Biochemist: The target is a CoA-binding domain-containing protein from Chloroflexota, and the binder is a nanobody.

Target sequence: MSKIKELVETPHTFAVVGVSQDKSKYGYELFEVLTKHGHTVMPVNPKYNNIEDCACYPSLAALPKVPDAVISAISPAAAEQLAETCADLHMPVLWMPPGTDSAEAIEVCKQKNLHAIYDICPVFVLKLPRERWTELP

Starting design: QVQLVESGGGLVQAGGSLRLSCAASGSILRSFDMGWYRQAPGKQRELVAAIIGESLTYYADSVKGRFTLSRDNAKNTVYLQMNSLKPEDTAVYYCNVFYGEYYWGQGTQVTVSS

Computed backbone of the complex, before any changes:
Amino acid sequence: MSKIKELVETPHTFAVVGVSQDKSKYGYELFEVLTKHGHTVMPVNPKYNNIEDCACYPSLAALPKVPDAVISAISPAAAEQLAETCADLHMPVLWMPPGTDSAEAIEVCKQKNLHAIYDICPVFVLKLPRERWTELP
Amino acid sequence: QVQLVESGGGLVQAGGSLRLSCAASGSILRSFDMGWYRQAPGKQRELVAAIIGESLTYYADSVKGRFTLSRDNAKNTVYLQMNSLKPEDTAVYYCNVFYGEYYWGQGTQVTVSS
Repeated sequence: MSKIKELVETPHTFAVVGVSQDKSKYGYELFEVLTKHGHTVMPVNPKYNNIEDCACYPSLAALPKVPDAVISAISPAAAEQLAETCADLHMPVLWMPPGTDSAEAIEVCKQKNLHAIYDICPVFVLKLPRERWTELP
Repeated sequence: QVQLVESGGGLVQAGGSLRLSCAASGSILRSFDMGWYRQAPGKQRELVAAIIGESLTYYADSVKGRFTLSRDNAKNTVYLQMNSLKPEDTAVYYCNVFYGEYYWGQGTQVTVSS
């Protein structure tokens, strides 16, 4: 079973780095779509104390538990450091949707044995009809 | 930051073919994900076909076998080849691209006459 299929088929816990209170932004949509599909989201953004009624954490280190995956909604310029931080905190998976990854970040994941998912947007995956999830890589 | 140019719509008789294009330009440094959606009058917008990642393609059951996606990465362009068109394929077709954020095209009309 693919890691993507595993993560989306049943309820999981995700930390989303870069969640915004701005409903027009990807970070908010990611928070919203994951929640609507029955997943638990721990938003991470030092600018906010809450996203809607959900506590928002200032850093990955401040999370109350290790998530099943960390998803990036921040710029690729920050991706290498995010990967280093995830590796240092022993995060199991780092998911970098298109436009949030970098070659440097992917290399950090390889060197540190951090499972990386990239070039696939989790929102696109979650919007597919559920019966199509058997086609996920 | 990303701009989309959709083209290729038009009027065609049932059984005919059209090829839609969605060209993405702007600050794209790597791959992007995309989907073609359509919205017929009085109906909700529906996902018709998508390319996700390098190789995952999706087709709605109503178009599978008749529609084919292809991608030209050098031009950041995705094509939807629509063969064996039916009157029920009549809709405005929209390109949706994800690259850091979502981008939507303005839509291109496809009209299939019986």

How does it sit?

Structural biologist: All structures and binding effects here are computed and would need testing at the bench. Numbering each chain sequentially, CDR1 meets the target's Asp119 and Cys121, CDR2 lies across its Phe124, Leu128 and Arg132, and CDR3 covers its Tyr26 and Pro98.

Biochemist: What happens with the nanobody's Ile52 to Gln and Tyr102 to Gly?

Structural biologist: Predicted binding is reduced. Ile52 packs against the target's Ile120, Phe124 and Leu128, and Tyr102 against its Tyr26, Glu29, Val123 and Phe124. The variant has no reliable pose. Both changes remove hydrophobic surface, so either could be responsible.

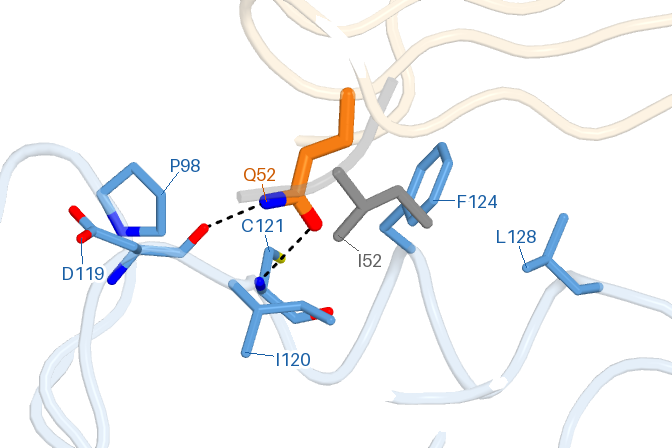
Ile52 to Gln near the target's Ile120, Phe124 and Leu128, with the old side chain gray, the new orange and target residues blue. Dashes in these pictures mark polar contacts in a single prediction; only those that persist from model to model count as bonds in the text.

Biochemist: And Asp33 to Gly, in CDR1?

Structural biologist: Predicted binding is improved, making this the working design. Asp33 hydrogen-bonds to the target's Cys121 backbone and packs on its Phe124, which glycine only grazes. However, neighboring Phe32 gains packing and a backbone hydrogen bond with the target's Asp119. Removing the side chain may let the loop settle closer.

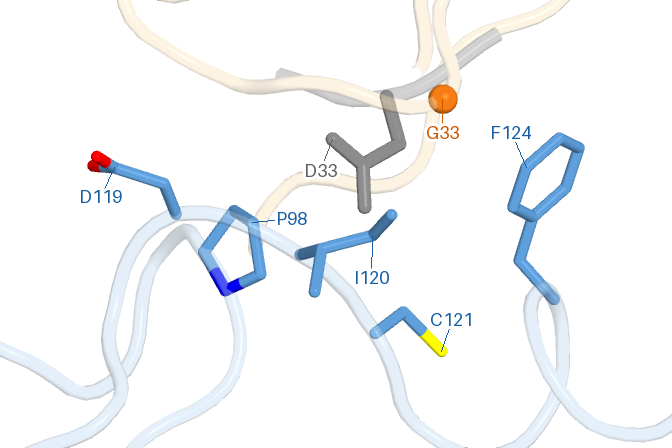
Asp33 to Gly, with the target's Asp119, Cys121 and Phe124.

Biochemist: What about Phe32 to Tyr?

Structural biologist: Predicted binding is essentially unchanged. Either ring packs on the target's Asp119 and Ile120, and the backbone hydrogen bond survives. The hydroxyl adds no apparent benefit, so Phe32 stays.

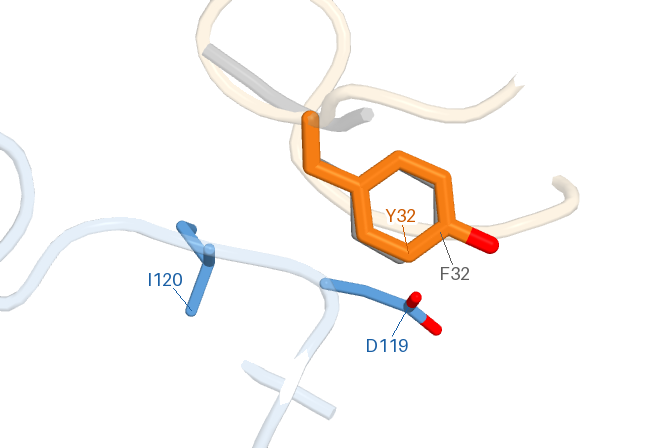
Phe32 to Tyr, with the target's Asp119 and Ile120.

Biochemist: Ile28 to Val together with Leu56 to Val?

Structural biologist: The pair improves predicted binding and is carried forward. Position 28 makes no lasting contact either way, while CDR2 position 56 moves from the target's Pro137 to its Glu135. Ile52 regains contact with the target's Leu128, and Tyr37 hydrogen-bonds to its Lys127, though Asp61 loses a salt bridge to its Arg132. Neither change can be credited alone.

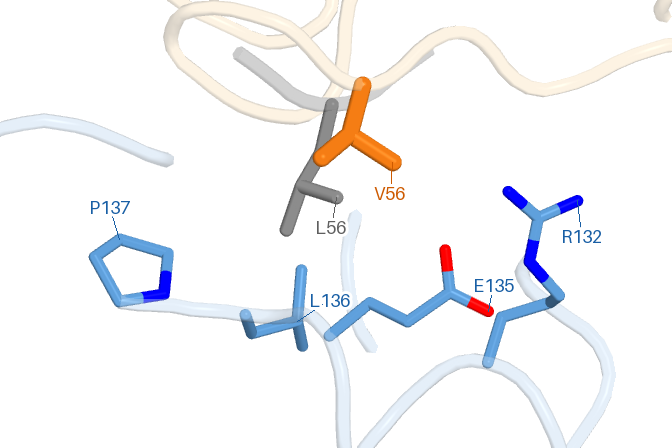
Leu56 to Val, with the target's Glu135, Leu136 and Pro137.

Biochemist: How does Gly33 to Tyr fare?

Structural biologist: Predicted binding is sharply reduced. Glycine just brushes the target's Phe124, and with tyrosine the nanobody cannot be placed confidently. There is probably no room for a ring, and Gly33 stays.

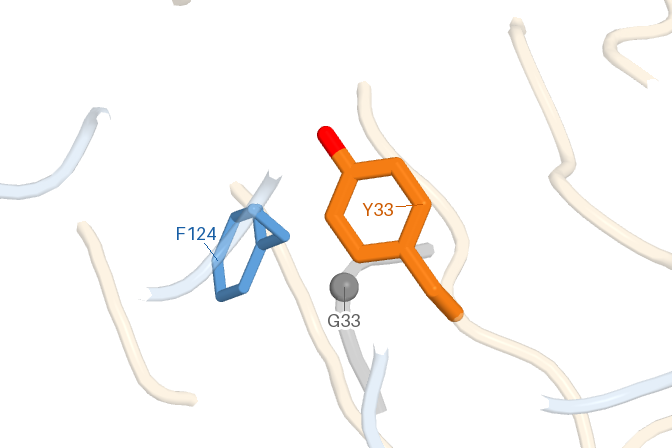
Gly33 to Tyr, with the target's Phe124.

Biochemist: Tyr59 to Lys with Tyr102 to Thr?

Structural biologist: Predicted binding is greatly reduced, and the pose becomes uncertain. Tyr59 hardly reaches the target's Arg132, whereas Tyr102 packs on its Tyr26 and Glu29, hydrogen-bonding to the latter. Losing that ring could hurt, as could putting lysine near arginine. Neither change is kept.

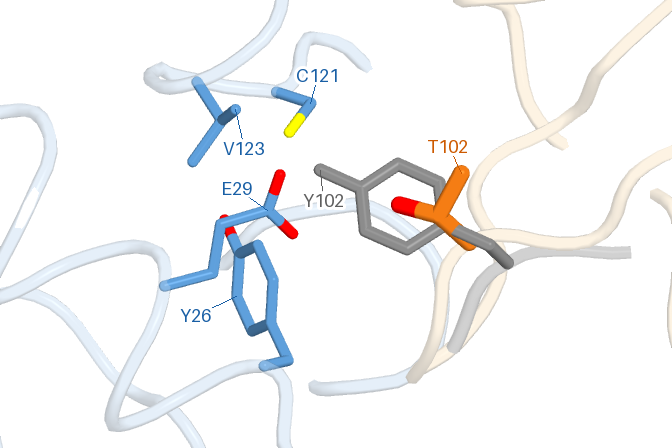
Tyr102 to Thr, with the target's Tyr26, Glu29 and Val123.

Biochemist: What about Gly33 to Ser with Tyr99 to Ala?

Structural biologist: Predicted binding is reduced, so the working design stands. Tyr99 in CDR3 rests on the target's Pro98 and Gly99, which alanine scarcely reaches. Ser33 makes only glancing contacts, and Phe32 loses its hold on the target's Asp119 and Ile120. Both changes may contribute.

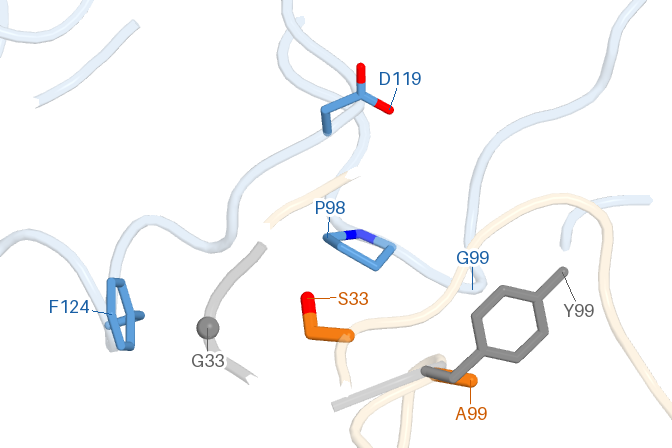
Tyr99 to Ala and Gly33 to Ser, with the target's Pro98, Gly99, Asp119 and Phe124.

Biochemist: And Tyr99 to Ile alone?

Structural biologist: That greatly reduces predicted binding. No dependable pose emerges to replace tyrosine's fit against the target's Pro98 and Gly99. A flat ring probably suits this proline and exposed backbone better than a branched chain.

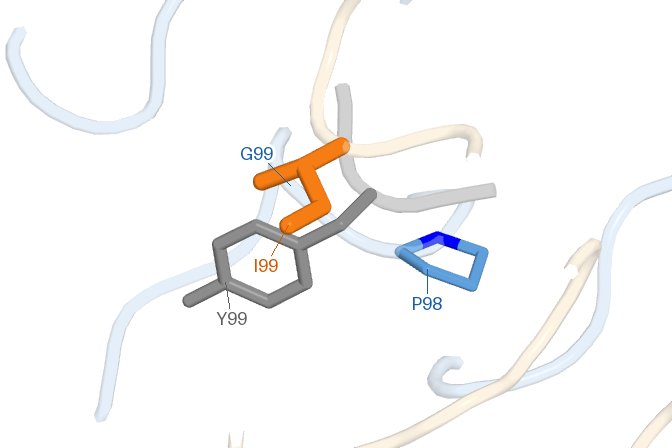
Tyr99 to Ile, with the target's Pro98 and Gly99.

Biochemist: Tyr58 to Asn with Phe98 to Ile?

Structural biologist: Predicted binding is heavily reduced, with no trustworthy pose. Tyr58 lies against the target's Leu128, Pro129 and Arg132, and Phe98 against its Tyr26, Pro97, Pro98 and Cys121. Both rings plausibly act as anchors and are retained, though their contributions cannot be separated.

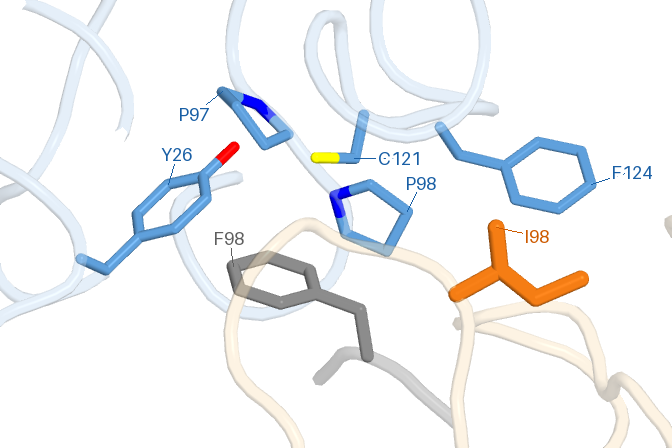
Phe98 to Ile, laid onto the earlier design's pose, with the target's Tyr26, Pro97, Pro98 and Cys121.

Biochemist: What does Tyr99 to Leu do?

Structural biologist: It reduces predicted binding, though less than isoleucine does. Leucine keeps contact with the target's Pro98 but misses its Gly99, suggesting that the ring's broader face matters. Tyr99 stays.

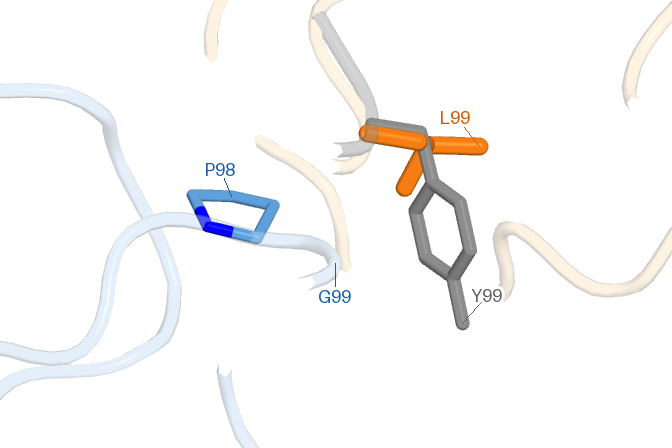
Tyr99 to Leu, with the target's Pro98 and Gly99.

Biochemist: Gly33 to Asp with Val56 to Phe?

Structural biologist: Predicted binding is much reduced. Phe56 reaches beyond the target's Glu135 to its Leu128, Leu136 and Pro137, and Asp33 recovers its hydrogen bond to the target's Cys121. Yet Phe32 loses its grip on the target's Asp119 and Ile120. That fits the earlier preference for glycine, though Phe56 may also cost something. Both are dropped.

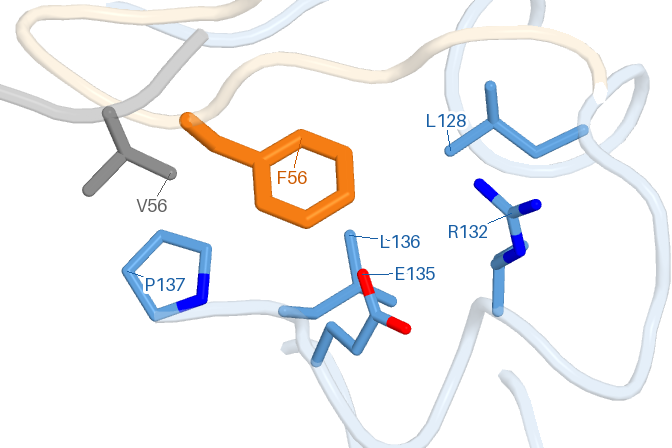
Val56 to Phe, with the target's Leu128, Glu135, Leu136 and Pro137.

Biochemist: Ser31 to Phe with Phe32 to Ser?

Structural biologist: Predicted binding is strongly reduced. Phe31 finds no stable contact, whereas Ser31 touches the target's Pro98. Ser32 still hydrogen-bonds to the target's Asp119 but gives up the ring's packing on its Ile120 and Pro137. The ring seems better placed at 32, where it remains.

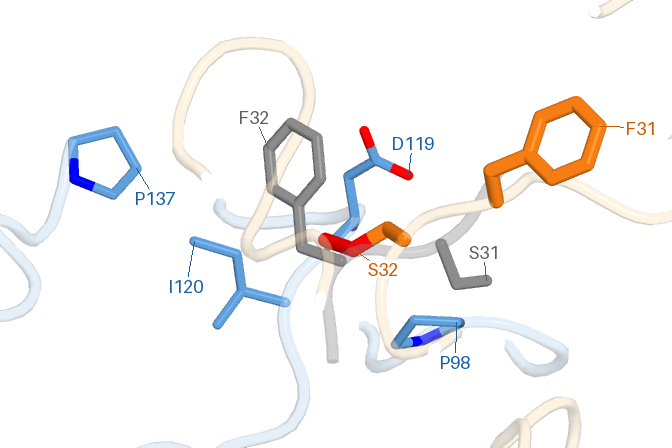
Ser31 to Phe and Phe32 to Ser, with the target's Pro98, Asp119, Ile120 and Pro137.

Biochemist: Tyr59 to Leu with Tyr102 to Phe?

Structural biologist: Predicted binding is improved, and both join the working design. Position 59 still only skims the target's Arg132. Phe102 gives up the hydrogen bond to the target's Glu29 but keeps the ring's packing and adds the target's Cys121 and Val123. A less polar ring may suit those hydrophobic neighbors, although Leu59 could contribute too.

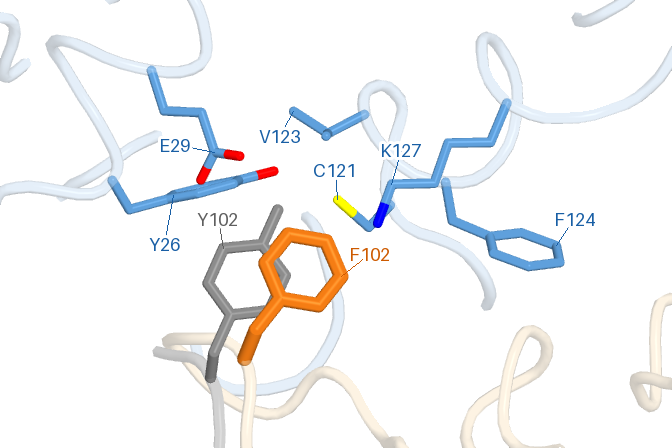
Tyr102 to Phe, with the target's Tyr26, Glu29, Cys121 and Val123.

Biochemist: And Ile52 to Leu?

Structural biologist: Predicted binding is greatly reduced, so Ile52 stays. Both isomers pack on the target's Phe124 and Leu128, so their own contacts don't explain it. Phe32 loses the target's Pro137 and Val56 loses its Glu135, hinting that different branching shifts the surrounding fit.

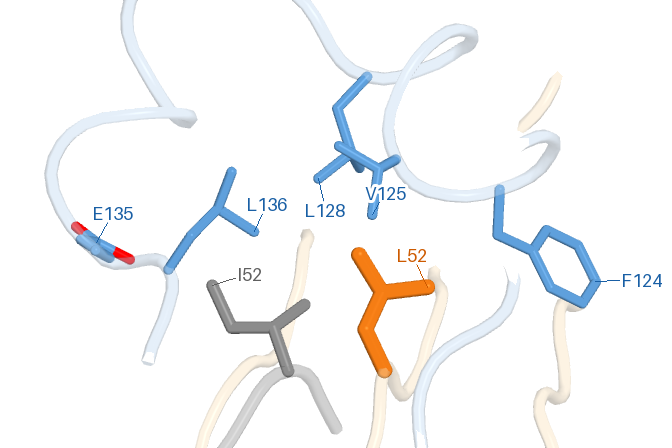
Ile52 to Leu, with the target's Phe124, Leu128 and Glu135.

Biochemist: What about Gly33 to Val?

Structural biologist: It sharply reduces predicted binding. Valine packs more fully on the target's Phe124, but Ser31 leaves the target's Pro98, and Phe32 loses its packing and backbone hydrogen bond with the target's Asp119. A side chain here again seems to displace CDR1.

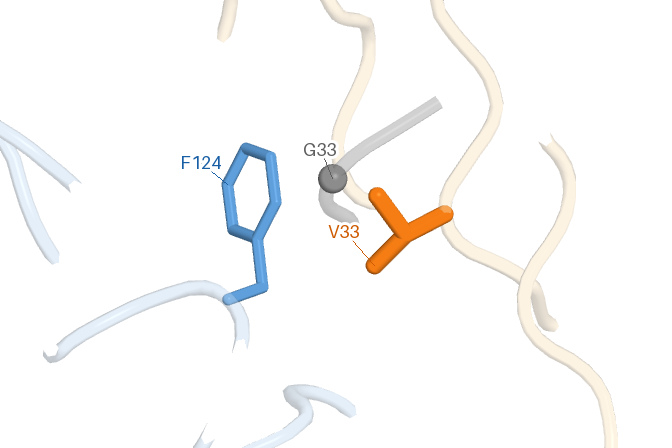
Gly33 to Val, with the target's Phe124.

Biochemist: Which design is best overall?

Structural biologist: The one combining Ile28 to Val, Asp33 to Gly, Leu56 to Val, Tyr59 to Leu and Tyr102 to Phe. Its predicted binding is greatly improved over the start, with a confidently modelled interface.

Final design: QVQLVESGGGLVQAGGSLRLSCAASGSVLRSFGMGWYRQAPGKQRELVAAIIGESVTYLADSVKGRFTLSRDNAKNTVYLQMNSLKPEDTAVYYCNVFYGEFYWGQGTQVTVSS

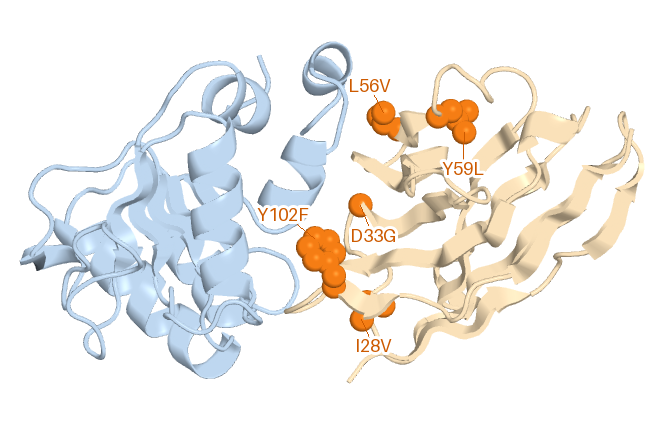
The final complex, with the target pale blue, the nanobody pale orange and side chains differing from the start as orange spheres.

Biochemist: So what does this target want from a binder?

Structural biologist: The predictions favor closely fitted, largely hydrophobic packing. In CDR1, that means Gly33 beside an aromatic residue at 32, whose backbone bonds to the target's Asp119. In CDR2, Ile52 covers the target's Phe124 and Leu128, with Val56 and Tyr58 alongside. In CDR3, Phe98, Tyr99 and Phe102 spread over the target's Tyr26, Pro98 and Cys121. The evidence for 56, 58, 98 and 102 comes only from paired changes. The predictions argue against side chains at 33, leucine or glutamine at 52, and replacing the interface rings with small or branched residues.